The starting design is an antibody Fv that sits against a largely acidic, helical face of the acyl carrier protein from Falseniella ignava.

Target sequence: MNENSETYTVVRDMIVERFGVEEEKVAPSMTFDDLGADSLDVVELVMDIEDRFDIQFDDDRIGELNNIADAIDYIEELKGA

Starting design: VH: QVQLVQSGAEVKKPGSSVKVSCKASGGSISDTRVSWVRQAPGQGLEWMGWISAERGIINYAQKFQGRVIITADESSNTAYMELNSLKSEDTAVYYCAKAPPRSSSYSELSSPRILDIWGQGTMVTVSS VL: DIVLTQTPLSLPVSLGDQASISCRSSQSLSELRSQLTRHWYLQKPGQSPKLLIYKVSNRASGVPDRFSGSGSGTDFTLKISRVEAEDLGVYFCSQAPSPMVWTFGAGTKLELK

In silico complex, binder last:
Amino acid sequence: MNENSETYTVVRDMIVERFGVEEEKVAPSMTFDDLGADSLDVVELVMDIEDRFDIQFDDDRIGELNNIADAIDYIEELKGA
Amino acid sequence: QVQLVQSGAEVKKPGSSVKVSCKASGGSISDTRVSWVRQAPGQGLEWMGWISAERGIINYAQKFQGRVIITADESSNTAYMELNSLKSEDTAVYYCAKAPPRSSSYSELSSPRILDIWGQGTMVTVSS
Amino acid sequence: DIVLTQTPLSLPVSLGDQASISCRSSQSLSELRSQLTRHWYLQKPGQSPKLLIYKVSNRASGVPDRFSGSGSGTDFTLKISRVEAEDLGVYFCSQAPSPMVWTFGAGTKLELK
């Protein structure tokens, strides 16, 4: 996963806005637990991502995403489909 | 607040086309998606598609793919929906609708899937 | 494809009655996606639809607290604790589980007996 990718930059900015974290603290290895996100927060973020990239996450796959890098990789997979 | 004003009623013959306009005031046509939804007489609501003028992206409902063209002109703050090859079953009121603009970073109504702002509707009658 | 089934299609009431309108989705979604994607609209006679309840249970701006929403699984419900004349019209449930899939119910007409 490339930290300079357009997808990463967009998702990072969404995370900063939603969770109020400092941009410099957001990293690909950061987990959703690190953000203090509960299950509702994660699904809301996923829906924001779906609307931004015009994709649909599989509900079963959402539970398998451990960190931001996993989310970015899945977004890129869905954009390529 | 944001208001959507649509063009007037139209009477069309089968096989022709119609283009309905939707002008925003009190806000931008481009800051959130513009959806088009129709309602045949005595029937429910049917989503036709949306445009994101900001991102240059358009999505059509599969039923209308190939017959509908949705566009936006940011300079006139107006969105358009054109429906081609009209049939009698296309007789309906056509609405434009959108989510409110992001006036706050944390507004639940900022979701583009929630249609809080509706135009007044445009009756399109298709008859021979 | 996805169908939202509303019951009843017609609901005759007297002013002051309680009213309950149900919507059932043919699509199973996770609990959280269900909660976040299901909404209610009210179309009063001669008017455009207006947002009434969003994300199952949240009242839109200006909607009085006699309106409430709830749901679980594939079912979600709108309740009016005391019907007033301004509440008459057609209620539509809706679901938008992805950016590309938007479905509305057929509507429930709330009307005077």
């Amino acid at each position: 996963m490339n930290e300079n990718s357009e997808t990463y930059t967009v998702v990072r900015d969404m995370i900063v806005e939603r969770f109020g974290v400092e941009e410099e603290k957001v990293a690909p290895s950061m987990t959703f637990d690190d953000l203090g996100a509960d299950s509702l927060d994660v699904v809301e973020l996923v829906m924001d991502i779906e609307d931004r990239f015009d994709i649909q996450f599989d509900d079963d796959r959402i539970g398998e995403l451990n960190n931001i890098a996993d989310a970015i990789d899945y977004i890129e997979e869905l954009k390529g489909a | 607040q944001v208001q959507l004003v649509q063009s007037g009623a139209e009477v069309k013959k089968p096989g022709s086309s119609v283009k309905v306009s939707c002008k925003a005031s009190g806000g931008s046509i481009s800051d959130t998606r513009v959806s088009w939804v129709r309602q045949a007489p005595g029937q429910g609501l049917e989503w036709m598609g949306w445009i994101s003028a900001e991102r240059g992206i358009i999505n059509y409902a599969q039923k209308f793919q190939g017959r509908v063209i949705i566009t936006a002109d940011e300079s006139s703050n107006t969105a358009y929906m054109e429906l081609n090859s009209l049939k009698s079953e296309d007789t309906a009121v056509y609405y434009c609708a959108k989510a409110p603009p992001r006036s706050s970073s944390y507004s639940e109504l900022s979701s583009p899937r929630i249609l809080d702002i509706w135009g007044q509707g445009t009756m399109v009658t298709v008859s021979s | 494809d996805i169908v939202l089934t509303q019951t009843p299609l017609s609901l005759p009431v007297s002013l002051g009655d309680q009213a309950s309108i149900s919507c059932r989705s043919s699509q199973s979604l996770s609990e959280l996606r269900s909660q976040l994607t299901r909404h209610w609209y009210l179309q009063k006679p001669g008017q455009s639809p207006k947002l009434l309840i969003y994300k199952v249970s949240n009242r839109a701006s200006g909607v009085p607290d006699r309106f409430s929403g709830s749901g679980s699984g594939t079912d979600f419900t709108l309740k009016i604790s005391r019907v007033e004349a301004e509440d008459l019209g057609v209620y539509f449930c809706s679901q938008a589980p992805s950016p590309m899939v938007w479905t509305f119910g057929a509507g429930t007409k709330l009307e005077l007996k």

Binder residues carry H: or L: for the heavy or light chain, and target residues have no prefix. Numbering is sequential along each chain rather than by an antibody scheme. All structures and binding outcomes here are computed, not measured.

Arginines meet the target's acids: H:R33 pairs with D51 and D54, H:R113 with E50 and D51, and L:R33 with E50 and D59. Alongside them, L:L32, L:L36 and L:T37 cover a hydrophobic patch formed by L40, V43 and M47. This design is the first running best.

Problem: Where does L:L29N + L:S98Y + L:P99R land relative to the running best?

Solution: Below it, in the prediction. L:Y98 adds a hydrogen bond to D59, and L:R99 trades proline's contacts with E50 and D51 for a salt bridge to D54. But H:W50 loses contact with D54 and H:R55 loses its bridge there, so the new arginine may simply displace existing partners.

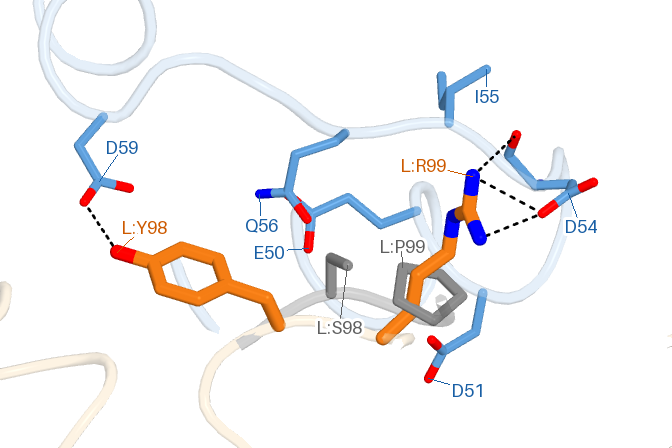
L:P99R and L:S98Y near E50, D51, D54, Q56 and D59, with old side chains gray, new ones orange and target residues blue. These views use one predicted model apiece and draw its polar contacts as dashes; the discussion ignores those that don't recur across predictions.

Problem: Would H:R55Y + H:S107R + H:L109T hurt binding?

Solution: No, it is predicted to help, and becomes the running best. In CDR-H2, H:R55 bridged to D54 but held a positive charge beside R52. Tyrosine rests against R52 without that repulsion, a plausible benefit. H:R107 grazes E17 and R18, and H:T109 makes no lasting contact, though no mutation can be credited alone.

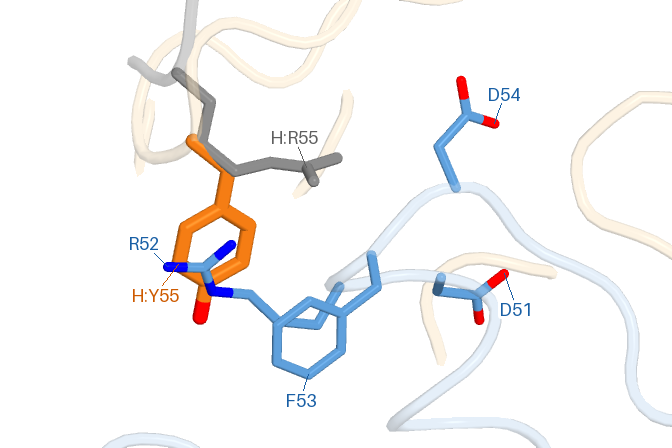
H:R55Y beside D51, R52 and D54.

Problem: If H:Y55T + H:P112E + L:R33M were adopted, would it be worth keeping?

Solution: No, predicted binding declines sharply, and the complex cannot be placed reliably. Methionine cannot reproduce L:R33's salt bridges, and H:E112 puts an acid where proline touched D51. Either could contribute.

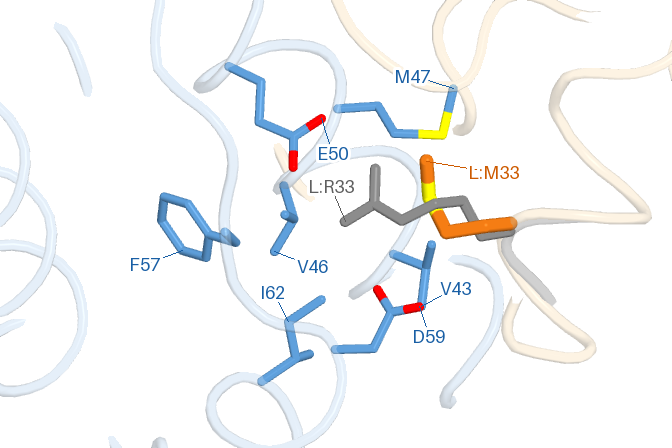
L:R33M overlaid on the earlier pose, near E50, F57 and D59.

Problem: Where does H:P112Y + L:T37Y + L:M100Y land?

Solution: Far below the running best, with no dependable predicted arrangement. The original residues lay against D51, against M47 and at the fringe of D54, respectively. Bulky tyrosines may not fit those spaces.

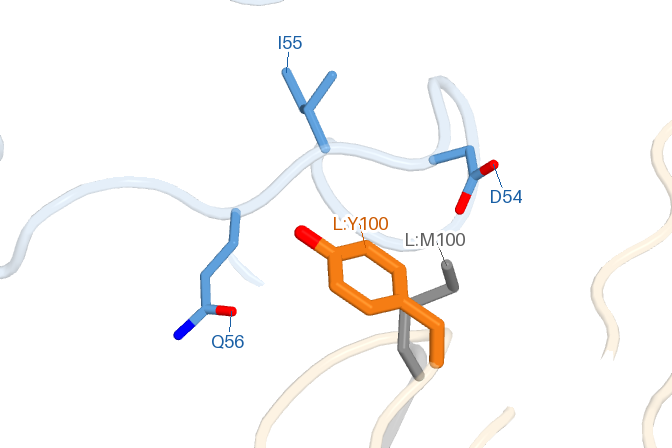
L:M100Y near D54, I55 and Q56.

Problem: Would H:R33K + H:Y55L + L:T37L weaken the binder's hold?

Solution: Yes, it is predicted to. H:K33 still pairs with D51, H:L55 still touches R52, and L:L37 still meets M47. With the same partners throughout, the contacts don't explain the decline.

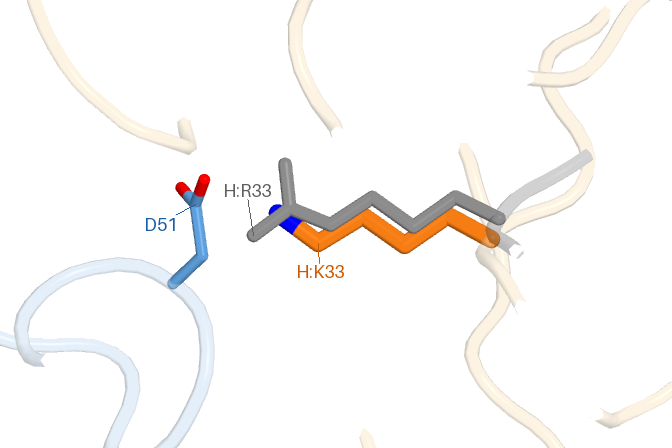
H:R33K beside D51.

Problem: Would L:R33F + L:T37L + L:P97I be worth keeping?

Solution: No, modelled binding drops steeply and the docking becomes uncertain. L:P97 only skimmed E50 and Q56, whereas L:R33 paired with E50 and D59 and hydrogen-bonded to the F57 backbone. Phenylalanine's side chain can do neither, making it a likely suspect.

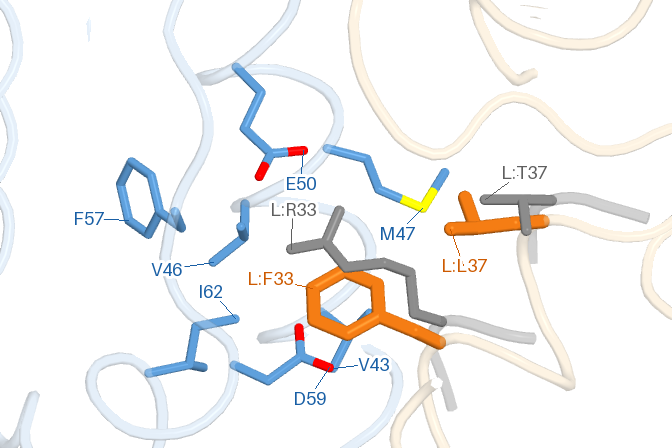
L:R33F and L:T37L near M47, E50, F57 and D59.

Problem: How does H:Y55L + L:S30K + L:P99G compare with the running best?

Solution: It is predicted to fall far below. H:L55 stays against R52, but L:K30 exchanges hydrogen bonding to D59 for a salt bridge to D60, and L:G99 gives up contact with E50. L:R33 also loses its bond to F57, and L:S98 leaves Q56. A new charge pair apparently cannot repay these losses.

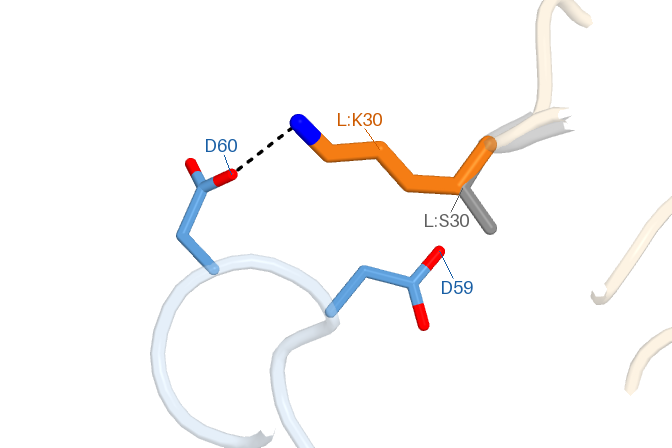
L:S30K beside D59 and D60.

Problem: Would H:R107S + L:A96S + L:M100R hurt binding?

Solution: Yes, that is the prediction. L:R100 gains a salt bridge to D54, H:S107 loses a faint touch on E17 and R18, and L:S96 stays clear of the target. These contacts offer no clear cause.

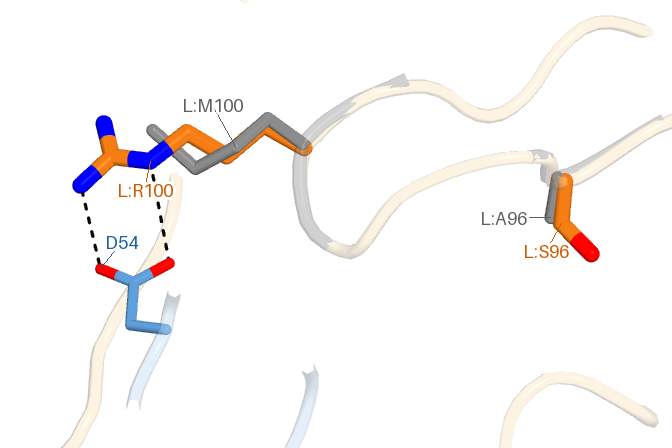
L:M100R and L:A96S, shown with D54.

Problem: If H:R107V + H:R113W + L:R33K were adopted, would it earn its place?

Solution: No, computed binding is much poorer, and no trustworthy complex emerges. Tryptophan removes the charge H:R113 offered E50 and D51. L:K33 stays positive, but may lack arginine's reach and breadth of hydrogen bonding.

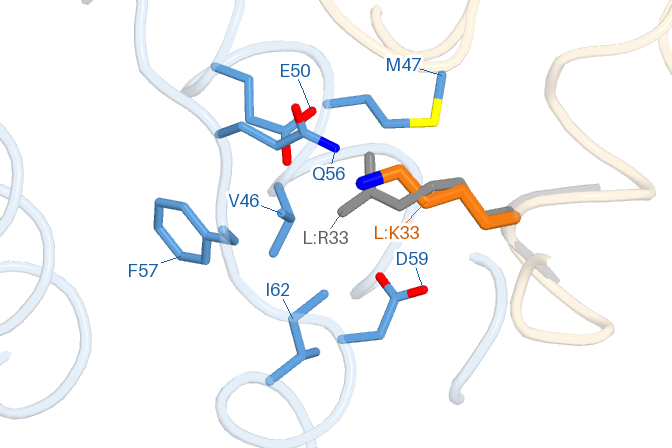
L:R33K overlaid on the earlier pose, near E50, F57 and D59.

Problem: Where does H:Y55H + H:R113L + L:S30A land?

Solution: Far below the running best, with its predicted position unresolved. Leucine might suit H:R113's neighbor M47, but cannot pair with E50 or D51, and alanine removes L:S30's hydroxyl beside D59. Lost polar contacts are a reasonable explanation.

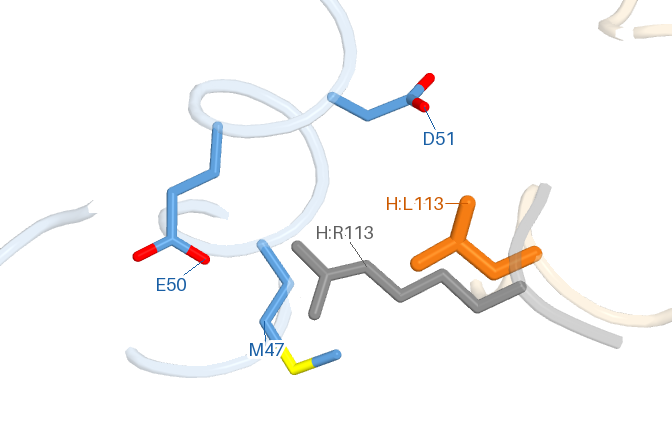
H:R113L near M47, E50 and D51.

Problem: Would H:R107Y + H:R113M + L:L32I hurt how the binder sticks?

Solution: Yes, badly, according to a prediction that finds no convincing fit. H:R113 again loses its charge, while isoleucine alters the shape presented to S39, L40 and V43. The charge seems the likelier cause, but the effects aren't separated.

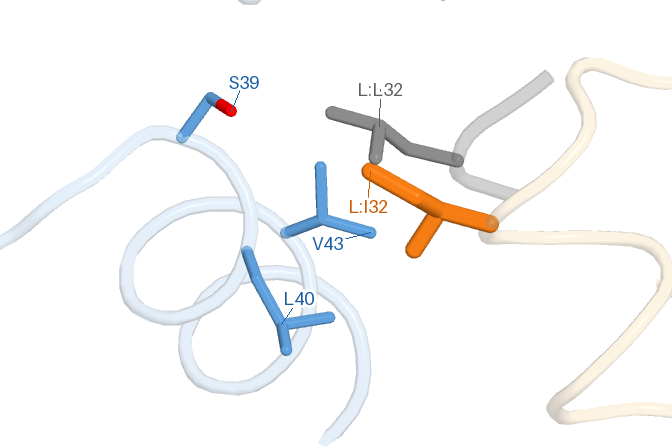
L:L32I beside S39, L40 and V43.

Problem: Is H:N59H + L:L36F + L:P99N worth adopting?

Solution: No, predicted binding declines greatly. H:H59 keeps a hydrogen bond to D54, and L:N99 adds bonds to D54 and the E50 backbone. However, L:F36 loses contact with E44, L:S30 loosens from D59 and L:S98 leaves Q56, suggesting that the light-chain loops sit less well.

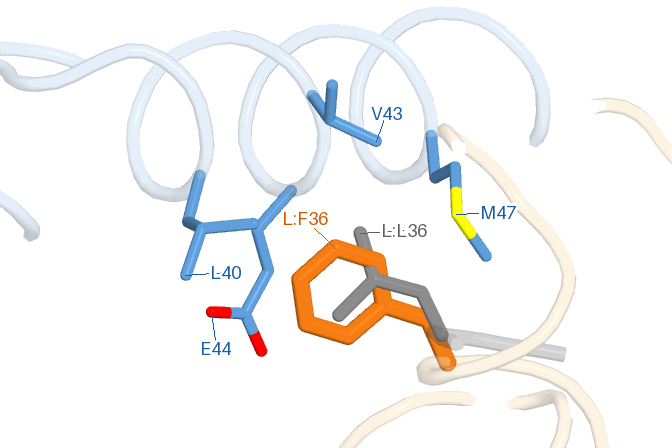
L:L36F against L40, V43, E44 and M47.

Problem: Where does H:I57R + L:R59K + L:A96Y land?

Solution: Above the running best in the prediction, so these mutations carry forward. H:R57 stays against D54 and adds a hydrogen bond to the D51 backbone. L:Y96 also bonds to D51, which alanine did not reach, while L:K59 remains off the target.

Elsewhere, H:W50 meets D51 and H:Y55 meets M14. Fuller engagement around D51 may outweigh the costs: H:E54 nears the like-charged E17, H:P112 leaves D51, H:N59 loses its bond to D54, and H:R113 its bridge to E50.

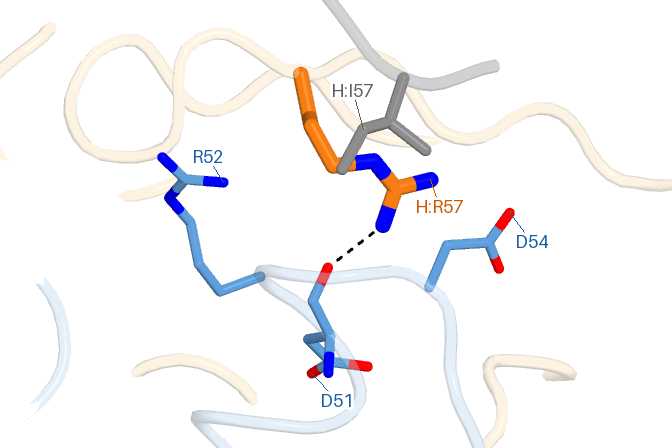
H:I57R beside D51, R52 and D54.

Problem: Would H:E108Y + L:P97Q + L:V101G hurt binding?

Solution: No, it is expected to help, and becomes the running best. H:Y108 only brushes D41, and the other two make no lasting contact. Meanwhile L:R33 regains its bond to F57 and L:Y96 settles against D51, although H:R113 loses its D51 bridge. The benefit may be indirect, through altered loop shape or less negative charge facing an acidic target.

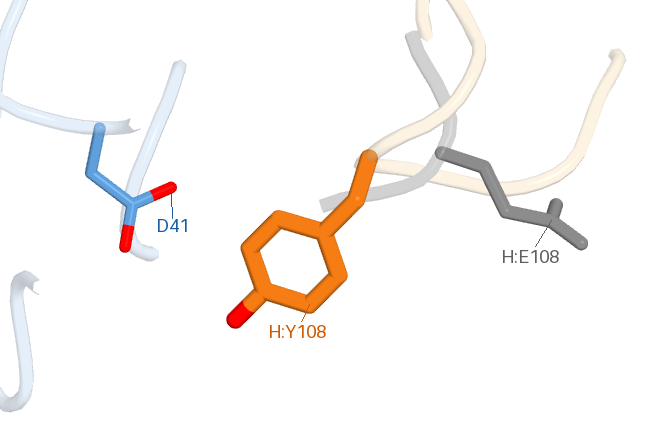
H:E108Y near D41.

Problem: If L:Q35N + L:L36W + L:S98T were adopted, would it be worth keeping?

Solution: No, modelled binding falls substantially. L:W36 touches the same residues as leucine, L:N35 loses a slight contact with L40, and L:T98 keeps the hydrogen bond to D51 but not to Q56. Contacts elsewhere shift both ways, leaving the cause unclear, though tryptophan may be too bulky.

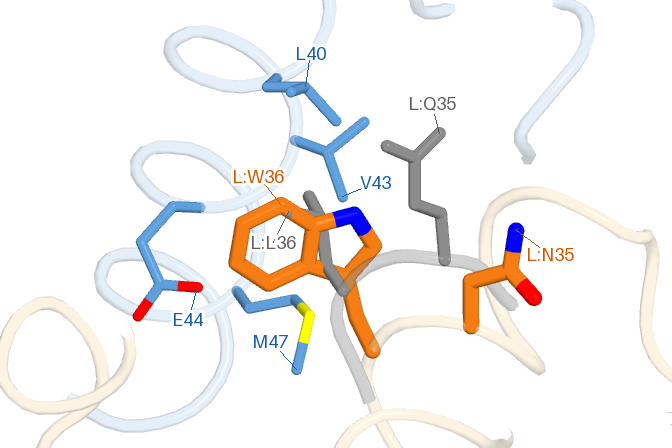
L:L36W and L:Q35N near L40, V43, E44 and M47.

Problem: How does H:Y55I + L:R33Q + L:P99E compare with the running best?

Solution: It lands far below, without a credible predicted complex. Glutamine removes the charge serving E50 and D59, glutamate brings an acid near Q56, and isoleucine replaces the ring spanning M14, D51 and R52. All could contribute.

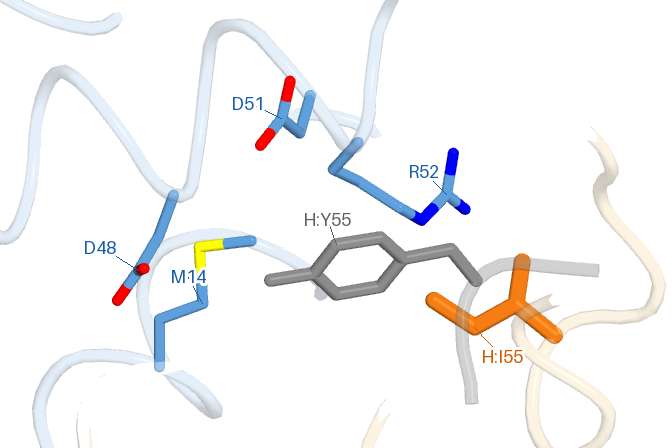
H:Y55I overlaid on the earlier pose, near M14, D48, D51 and R52.

Problem: Would H:R57K + H:R107S + L:Y96S weaken the binder's hold?

Solution: Yes, the predicted loss is large. H:K57 keeps the salt bridge that arginine now makes to D54, but neither it nor L:S96 hydrogen-bonds to D51. H:S107 loses only a glancing touch on R18. Although H:R113 regains its D51 bridge, the missing hydrogen bonds appear to matter more.

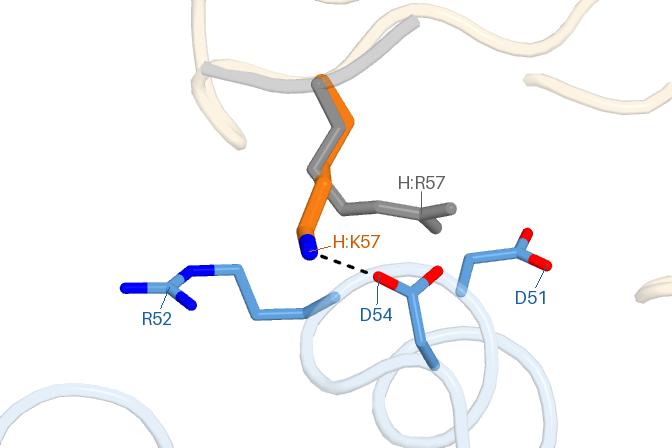
H:R57K beside D51, R52 and D54.

Problem: Would H:Y55S + H:R107N + L:R33N be worth keeping?

Solution: No, computed binding declines heavily, and the binder's placement is unreliable. Neutral, short asparagine probably cannot link E50 and D59 as L:R33 does, and serine offers little of H:Y55's surface.

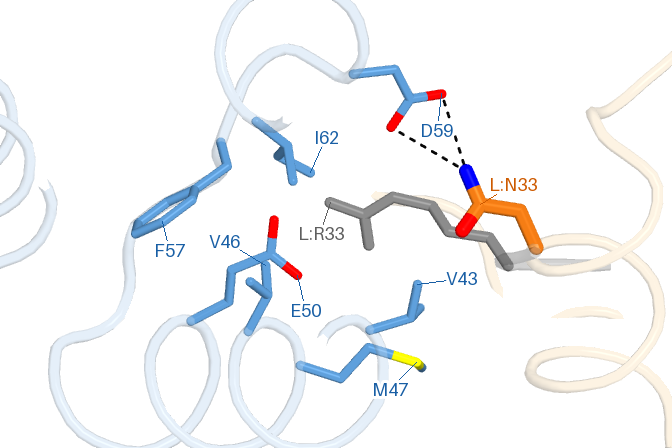
L:R33N near E50, F57 and D59.

The best design overall combines the mutations from three steps: H:R55Y + H:S107R + H:L109T, then H:I57R + L:R59K + L:A96Y, then H:E108Y + L:P97Q + L:V101G. It is predicted to bind far better than the start, with a confidently modelled interface.

Final design: VH: QVQLVQSGAEVKKPGSSVKVSCKASGGSISDTRVSWVRQAPGQGLEWMGWISAEYGRINYAQKFQGRVIITADESSNTAYMELNSLKSEDTAVYYCAKAPPRSSSYRYTSSPRILDIWGQGTMVTVSS VL: DIVLTQTPLSLPVSLGDQASISCRSSQSLSELRSQLTRHWYLQKPGQSPKLLIYKVSNKASGVPDRFSGSGSGTDFTLKISRVEAEDLGVYFCSQYQSPMGWTFGAGTKLELK

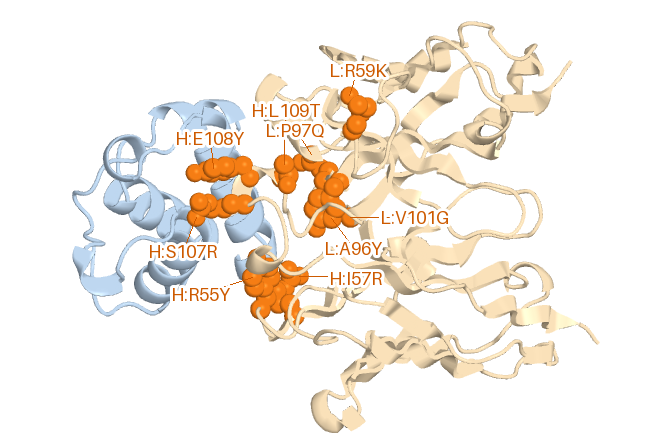
The final complex, with the target pale blue, the binder pale orange and side chains that differ from the start as orange spheres.

Because every step changed several residues, individual preferences are inferences. The predictions favor well-placed arginines against this target's acids: L:R33 at E50 and D59, H:R33 at D51, H:R57 at D54, and H:R113, which ends up pairing with E44 and D48. They also favor hydrogen-bond donors around D51, including L:Y96 and L:S98, a neutral aromatic H:Y55 against M14 and R52, and the leucines L:L32 and L:L36 on the hydrophobic patch.

They argue against replacing L:R33 or H:R113, or putting an aromatic in place of L:L36, since every such variant fared far worse. Nor is extra positive charge enough: variants with new light-chain salt bridges to D54 or D60 lost ground. The predictions favor additions that surround D51 while preserving the fit of CDR-L1 from L40 across to D59.